Researcher: The target is an effector-associated domain-containing protein from Moorena, possibly just one domain of it: MNTGNPPGYLLAQIESALCSAFPSEIKLEMMLEHQFNINLPQVASGDNLTEIVYKVVQDFNSSNSLEELINKALKENPNNSDLKAIAENFKITTSLINILLPLEKNLIK

The starting binder is a nanobody, numbered sequentially rather than by an antibody scheme: EVQLQASGGGLVQAGGSLRLSCAASGRNLKIHPFAWFRQAPGKEREFVTAINANGRPTSYTDSVKGRFTISRDNAKNTVYLEMNSLKPEDTAVYYCATRSKPSTDDLDDESSYAYWGQGTQVTVSS

Co-folded model of the target and the binder:
Amino acid sequence: MNTGNPPGYLLAQIESALCSAFPSEIKLEMMLEHQFNINLPQVASGDNLTEIVYKVVQDFNSSNSLEELINKALKENPNNSDLKAIAENFKITTSLINILLPLEKNLIK
Amino acid sequence: EVQLQASGGGLVQAGGSLRLSCAASGRNLKIHPFAWFRQAPGKEREFVTAINANGRPTSYTDSVKGRFTISRDNAKNTVYLEMNSLKPEDTAVYYCATRSKPSTDDLDDESSYAYWGQGTQVTVSS
Repeated sequence: MNTGNPPGYLLAQIESALCSAFPSEIKLEMMLEHQFNINLPQVASGDNLTEIVYKVVQDFNSSNSLEELINKALKENPNNSDLKAIAENFKITTSLINILLPLEKNLIK
Repeated sequence: EVQLQASGGGLVQAGGSLRLSCAASGRNLKIHPFAWFRQAPGKEREFVTAINANGRPTSYTDSVKGRFTISRDNAKNTVYLEMNSLKPEDTAVYYCATRSKPSTDDLDDESSYAYWGQGTQVTVSS
């Protein structure tokens, strides 16, 4: 999806799912290295996992890459129920935005 | 708006060295891979090398192995190509490129890159 501005509740759900699936800094680092060739310390730092995950999600959101983040995280931990749930919810929500955005543009014009 | 500005080219004698820079602006690209491509006169553009977000280079095209080194500085949003032991065959316009997304598949595939610098001319005389 290419909206660039998902709802805050969706961002929070992604953050929660990542913390659930990768419950330590080293687990998150392994996923980012395996799936994206990203070195976690070079892109995010913080006092705890919650802060670090927040920054990672911000980086991917700013690159319009949240779907890739979710899908690759699920590939790394395919049995995590929170990742499964957000992968489905993100797909549904972004599909609705893509249907509604052209209608909004027509009404404004 | 991503913009890439390649610089550092010029005329150099064979055996010499140059360092190319690719400054990115408009977006933080610290999670994105970067690549260098080059196009010699009368030839198609060819892959030279790429660097992942972790700072590790990918493979280099065979003709530059051991002579060229790619690196990046995320704080400056800049990628470098250090070229040593230059040969006349290295004469080309050098382009830097990056992807719109942090995908690491097929980094040598020209069509996978969404953003391109204007290029910087490197000329190596005999």

Where does it sit?

Modeller: On helices and loops where the target's hydrophobic Phe36, Ile38, Val43 and Phe60 lie among polar residues, including acidic Glu33, Asp59 and Glu68. All structures and outcomes here are computed predictions, not measurements.

Researcher: The first trial is Arg56→Ser + Pro102→Tyr. The binder's Arg56, in CDR2, grazes target Glu33, while Pro102, in CDR3, rests against Phe36, Phe60 and Ser65. What happens?

Modeller: It is a far poorer predicted binder, with no reliable placement on the target. Tyrosine may crowd proline's niche, but either swap could be responsible. The start remains the working design.

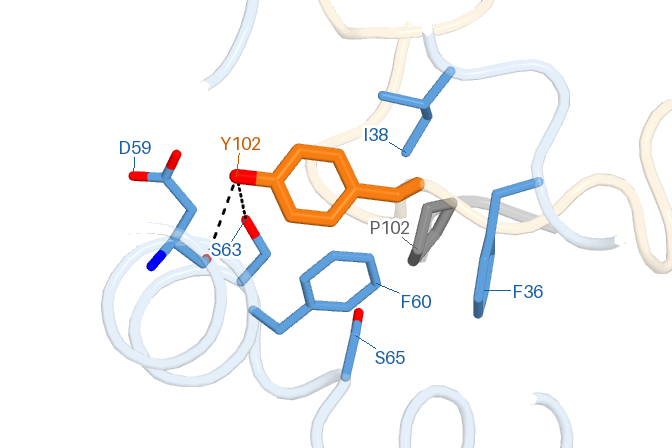
Pro102→Tyr near target Phe36, Phe60 and Ser65, with the old side chain gray, the new one orange and target residues blue. The close-ups each come from a single predicted structure, whose polar contacts are dashed; the discussion ignores those that don't recur across predictions.

Researcher: What about Ile31→His + Pro102→Leu? Ile31, in CDR1, contacts target Ile38, Val43, Asp59 and Phe60, sharing the last with Pro102.

Modeller: The pair is predicted to be very damaging and is dropped. No dependable complex emerges. Polar histidine may suit that greasy patch badly, though its effect cannot be separated from leucine's.

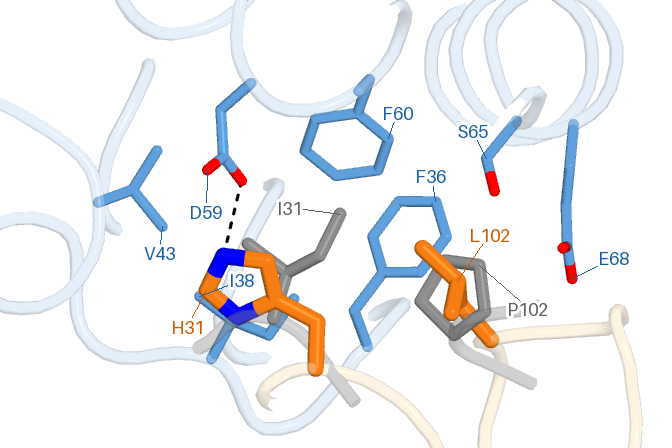
Ile31→His + Pro102→Leu, with target Phe36, Ile38, Val43 and Phe60.

Researcher: And Ser103→Leu, where the CDR3 serine has no consistent contact with the target?

Modeller: The modelled interface improves, and this becomes the working design. Leucine lies against target Glu68, probably covering the nonpolar stem of that side chain. Elsewhere, binder Asn54 gains a hydrogen bond to the backbone of target Asn37, while binder Thr104 loses its bond to that residue.

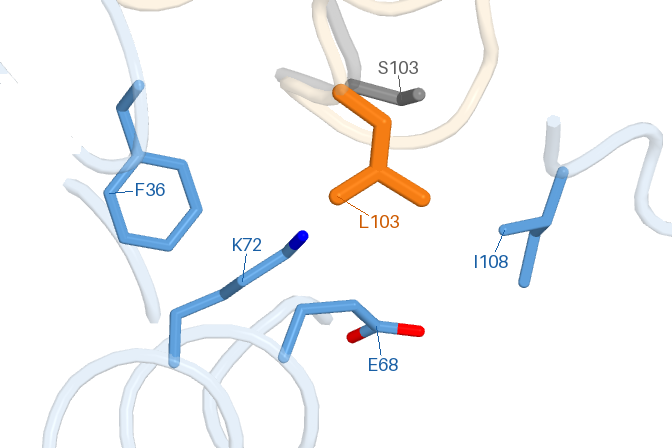
Ser103→Leu, with target Phe36, Glu68 and Lys72.

Researcher: Suppose that leucine on Glu68 becomes aromatic, with Leu103→Tyr.

Modeller: That is inferior by the score, so leucine stays. Tyrosine keeps the contact and even hydrogen-bonds to Glu68. Perhaps its rigid ring fits less well, and an exposed hydrogen bond adds little where water competes.

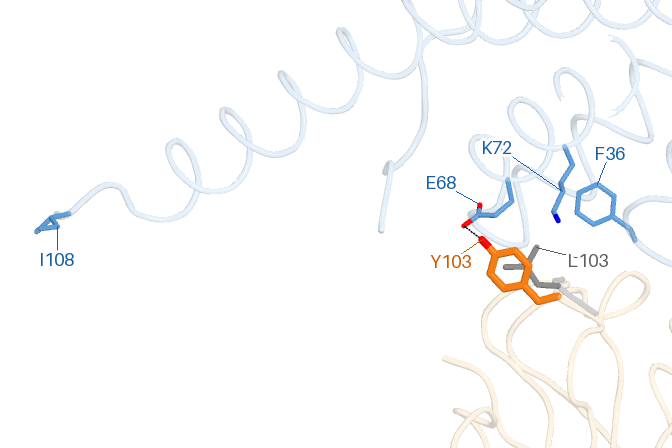
Leu103→Tyr, with target Phe36, Glu68 and Lys72.

Researcher: How does Ala53→Ser + Ser112→Thr fare? Ala53, in CDR2, touches target Ile38; Ser112, in CDR3, has no regular partner on the target.

Modeller: It is a better predicted binder, and both swaps are kept. Ser53 still touches Ile38, and Thr112 gains no lasting contact. Binder Thr104 recovers its hydrogen bond to target Asn37, while binder His32 loses its packing against target Ser63. These contacts neither explain the gain nor single out one swap.

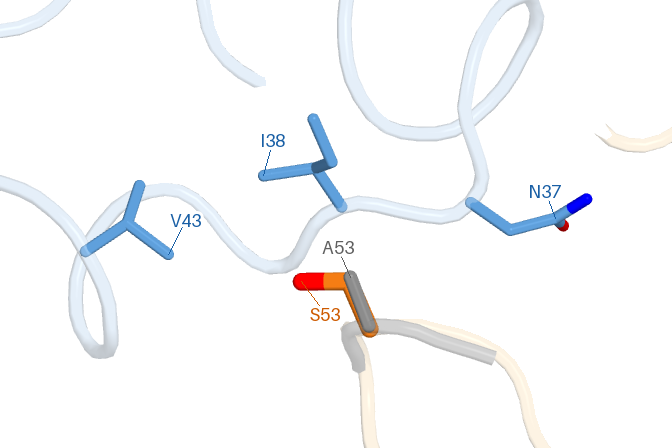
Ala53→Ser, with target Asn37, Ile38 and Val43.

Researcher: Next is Ser53→Leu + Arg56→Tyr. Ser53 sits against target Ile38, and Arg56 now forms a salt bridge with target Glu33.

Modeller: The modelled interface deteriorates sharply, leaving the binder's position uncertain, and neither swap is kept. Leucine may be too bulky there, or losing arginine's positive charge may matter.

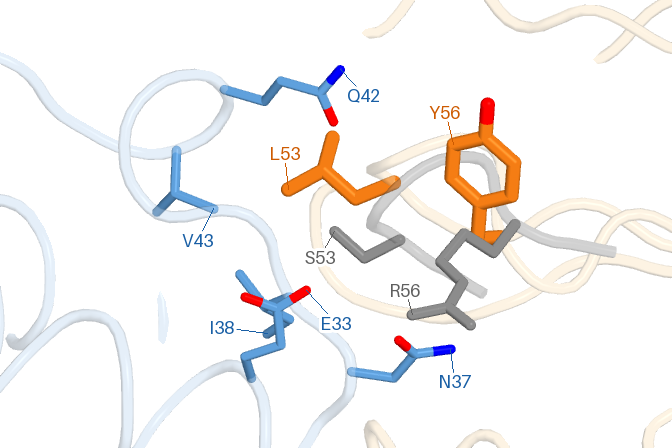
Ser53→Leu + Arg56→Tyr, with target Glu33, Asn37 and Ile38.

Researcher: What of Arg27→Lys in CDR1? The arginine only brushes target Ser62 and Ser63.

Modeller: It is predicted to be tolerated, with about the same result, and Arg27 stays. Lysine brushes the same serines, suggesting that either positive side chain serves at this edge.

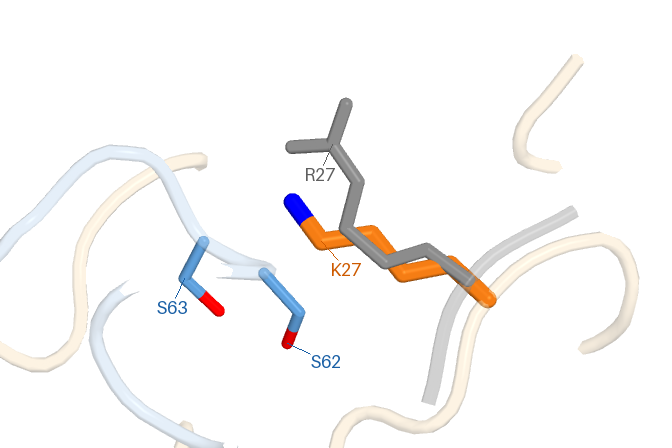
Arg27→Lys, with target Ser62 and Ser63.

Researcher: And Lys101→Pro in CDR3? The lysine hydrogen-bonds to the backbone of target Asn64 and lies along Glu68, forming a salt bridge.

Modeller: That is far inferior by the score and is discarded. The binder finds no convincing position. Proline has neither lysine's reach nor its charge, and it restricts the backbone, all plausible costs.

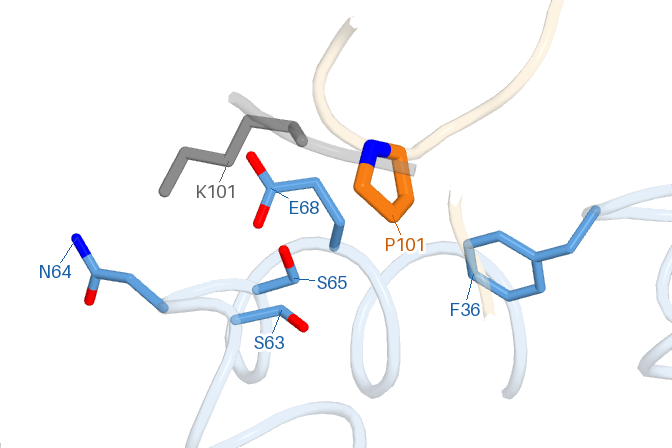
Lys101→Pro, with target Asn64, Ser65 and Glu68.

Researcher: In CDR2, Asn52 leans on target Asn37. What does Asn52→Asp do?

Modeller: It gives a much poorer predicted binder, without a trustworthy arrangement to inspect, so it is set aside. The shape hardly changes, which points to charge: an acid may be unwelcome on a surface that includes target Glu33.

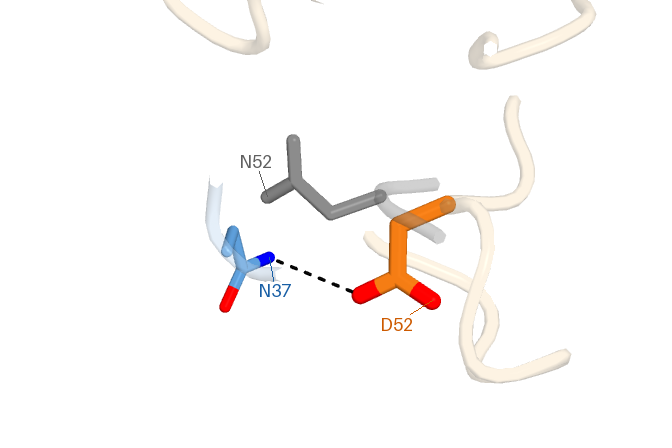
Asn52→Asp, with target Asn37.

Researcher: Then Pro102→Ile alone, replacing the ring that meets target Phe36, Phe60 and Ser65?

Modeller: It is predicted to be severely damaging, and proline stays. No clear binding mode emerges. Being hydrophobic is apparently insufficient here; proline's compact shape or its hold on the loop probably matters.

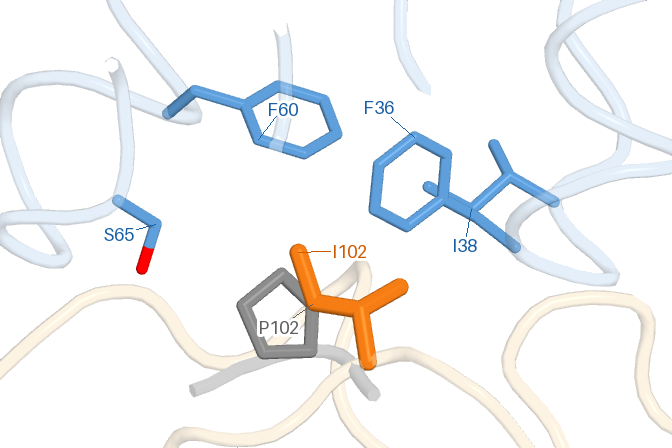
Pro102→Ile overlaid on the working design's pose, with target Phe36, Phe60 and Ser65.

Researcher: Consider Leu103→Ser + Thr104→Ser. Leu103 covers target Glu68, while Thr104 touches Phe36 and Asn37 and hydrogen-bonds to the latter.

Modeller: The modelled interface deteriorates, and the working design stands. Ser103 scarcely reaches Glu68; Ser104 keeps its Asn37 contacts but leaves Phe36. Lost nonpolar contact is a likely cause, consistent with leucine's earlier benefit, though each swap's share is unknown.

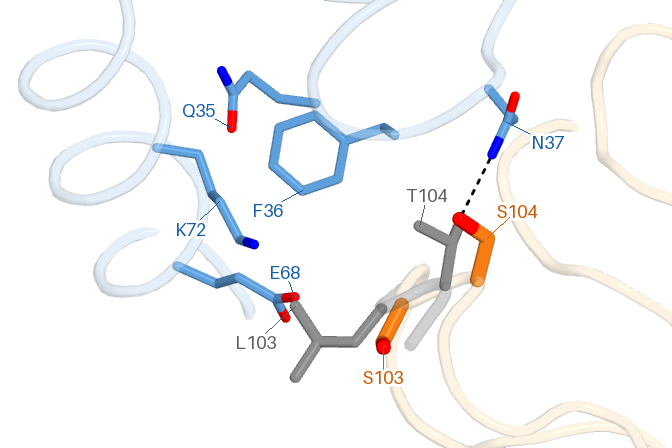
Leu103→Ser + Thr104→Ser, with target Phe36, Asn37 and Glu68.

Researcher: What about Lys30→Arg in CDR1? Lysine rests on target Val43, hydrogen-bonds to its backbone and forms a salt bridge with Asp59.

Modeller: It is a poorer predicted binder, so lysine remains. Arginine makes the same contacts, while binder Thr104 loses its hydrogen bond to target Asn37. The local contacts offer no clear explanation.

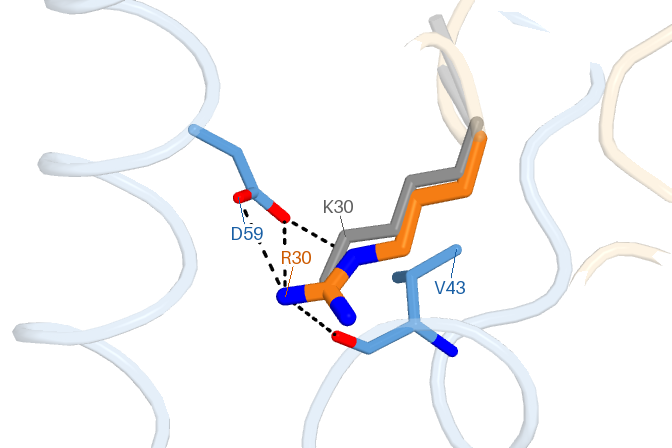
Lys30→Arg, with target Val43 and Asp59.

Researcher: And Asn52→Tyr, at the asparagine beside target Asn37?

Modeller: That is predicted to be advantageous and joins the working design. Tyrosine also leans on Asn37, while binder Thr104 loses its hydrogen bond and close packing there. A broad, neutral ring may cover Asn37 better without bringing aspartate's charge.

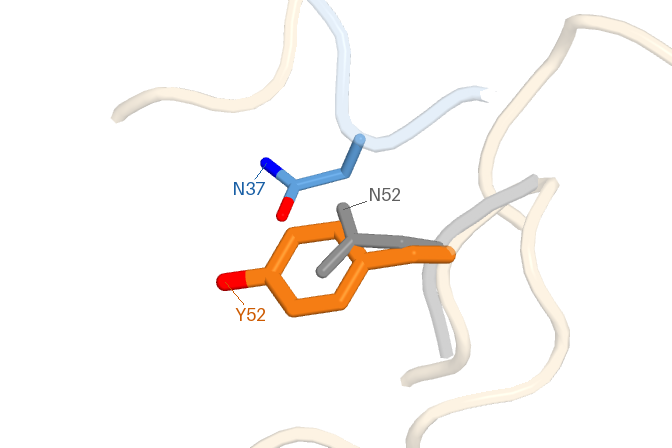
Asn52→Tyr, with target Asn37.

Researcher: How does Lys101→Pro fare in this background? Lysine now hydrogen-bonds to the backbones of target Met1 and Asn64, and keeps its packing and salt bridge with Glu68.

Modeller: The modelled interface deteriorates greatly, so lysine is retained. Proline instead meets target Phe36 and Phe60, its backbone bonding to Ser65. Binder Arg27 gains a hydrogen bond to the target backbone at Ser62, but binder Lys30 and Asn54 lose such bonds at Val43 and Asn37, and Pro102 leaves Phe60. The new contacts apparently cannot make up for the lost ones.

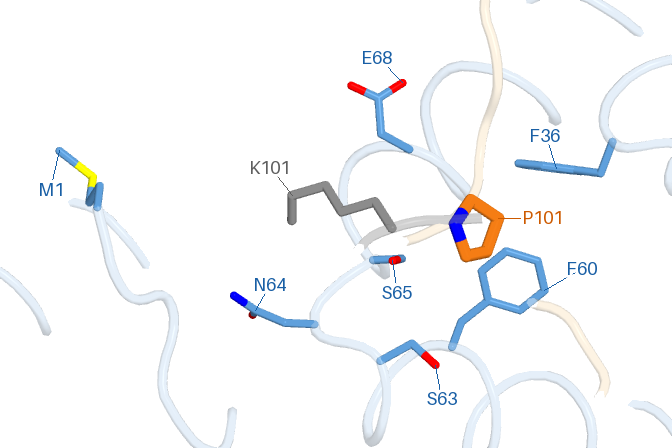
Lys101→Pro, with target Met1, Phe36, Phe60, Asn64 and Glu68.

Researcher: Binder Thr104 now just skims target Gln35, Phe36 and Asn37. What follows from Thr104→Asn?

Modeller: It is about level by the score, and threonine stays. Asparagine hydrogen-bonds to Phe36's backbone, but binder Pro102 loses contact with Phe36, and binder Asn54 loses a bond to Asn37's backbone. The changes may cancel.

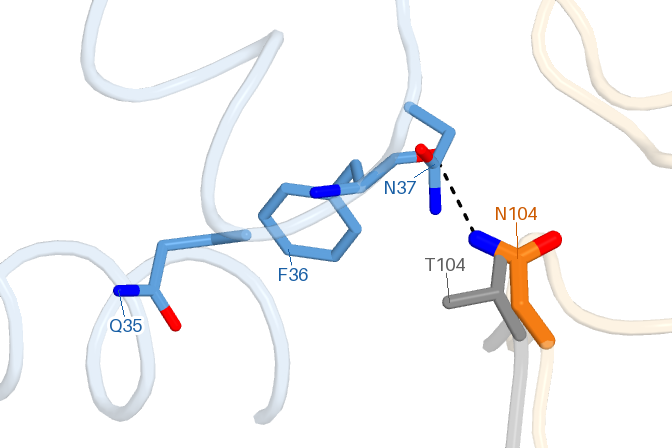
Thr104→Asn, with target Gln35, Phe36 and Asn37.

Researcher: And Pro102→Ala, putting a smaller residue where proline meets target Phe36, Phe60 and Ser65?

Modeller: It is predicted to be damaging and is not kept. Alanine's backbone hydrogen-bonds to Ser65, and binder His32 regains packing against target Ser63, but proline's packing is gone. With both smaller and larger replacements faring worse, the ring itself seems important.

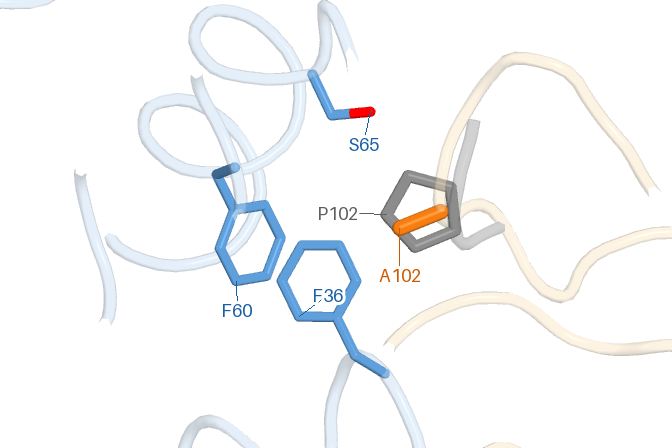
Pro102→Ala, with target Phe36, Phe60 and Ser65.

Researcher: What about Thr104→Tyr, enlarging the residue that skims target Gln35, Phe36 and Asn37?

Modeller: It is a far poorer predicted binder, and threonine remains. Tyrosine presses against Phe36 and Asn37, but binder Asn54 loses its contact with target Ile38 and a hydrogen bond to Asn37's backbone. The bulky ring may push CDR2 out of place.

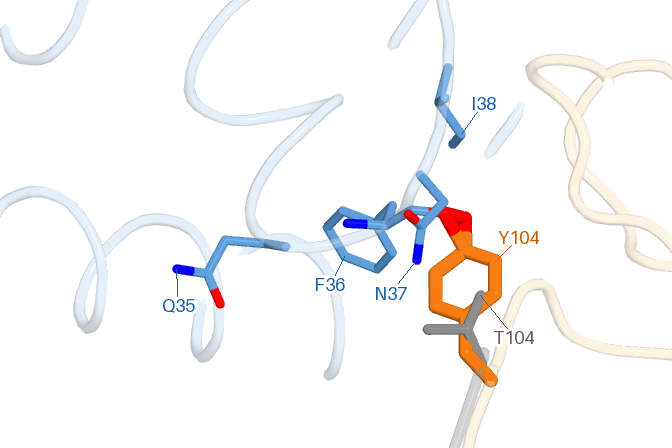
Thr104→Tyr, with target Phe36, Asn37 and Ile38.

Researcher: Which design is best overall?

Modeller: The one carrying Asn52→Tyr + Ala53→Ser + Ser103→Leu + Ser112→Thr. It is a far better predicted binder than the start, with a confidently modelled interface: EVQLQASGGGLVQAGGSLRLSCAASGRNLKIHPFAWFRQAPGKEREFVTAIYSNGRPTSYTDSVKGRFTISRDNAKNTVYLEMNSLKPEDTAVYYCATRSKPLTDDLDDESTYAYWGQGTQVTVSS

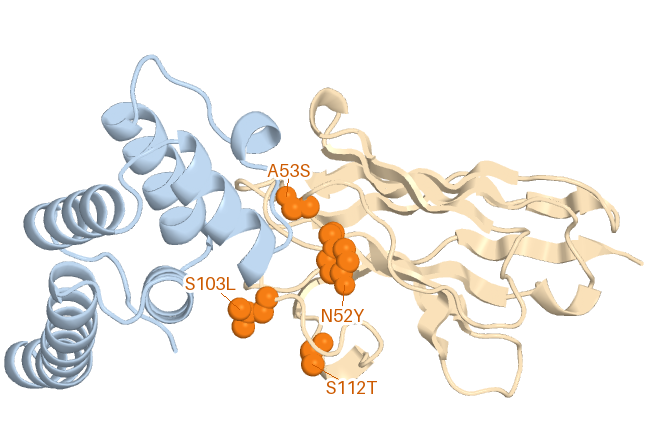
The final complex, target pale blue and binder pale orange, with side chains that differ from the start as orange spheres.

Researcher: So what does this target want from a binder?

Modeller: The predictions favor a snug hydrophobic centre, with binder Ile31 and Pro102 covering target Phe36, Ile38, Val43 and Phe60. Polar anchors surround it: binder Lys30 bonds to target Val43's backbone, His32 to Ser63, and Asn54 to Glu33 and Asn37, while the long, positive Lys101 pairs with Glu68. They also favor a neutral aromatic at binder position 52, leucine at 103 and, less certainly, a small residue at 53.

They disfavor replacing Pro102, or placing proline at 101, aspartate at 52, arginine at 30, or tyrosine at 103 or 104. An added contact alone does not ensure better predicted binding, especially when existing ones are disturbed.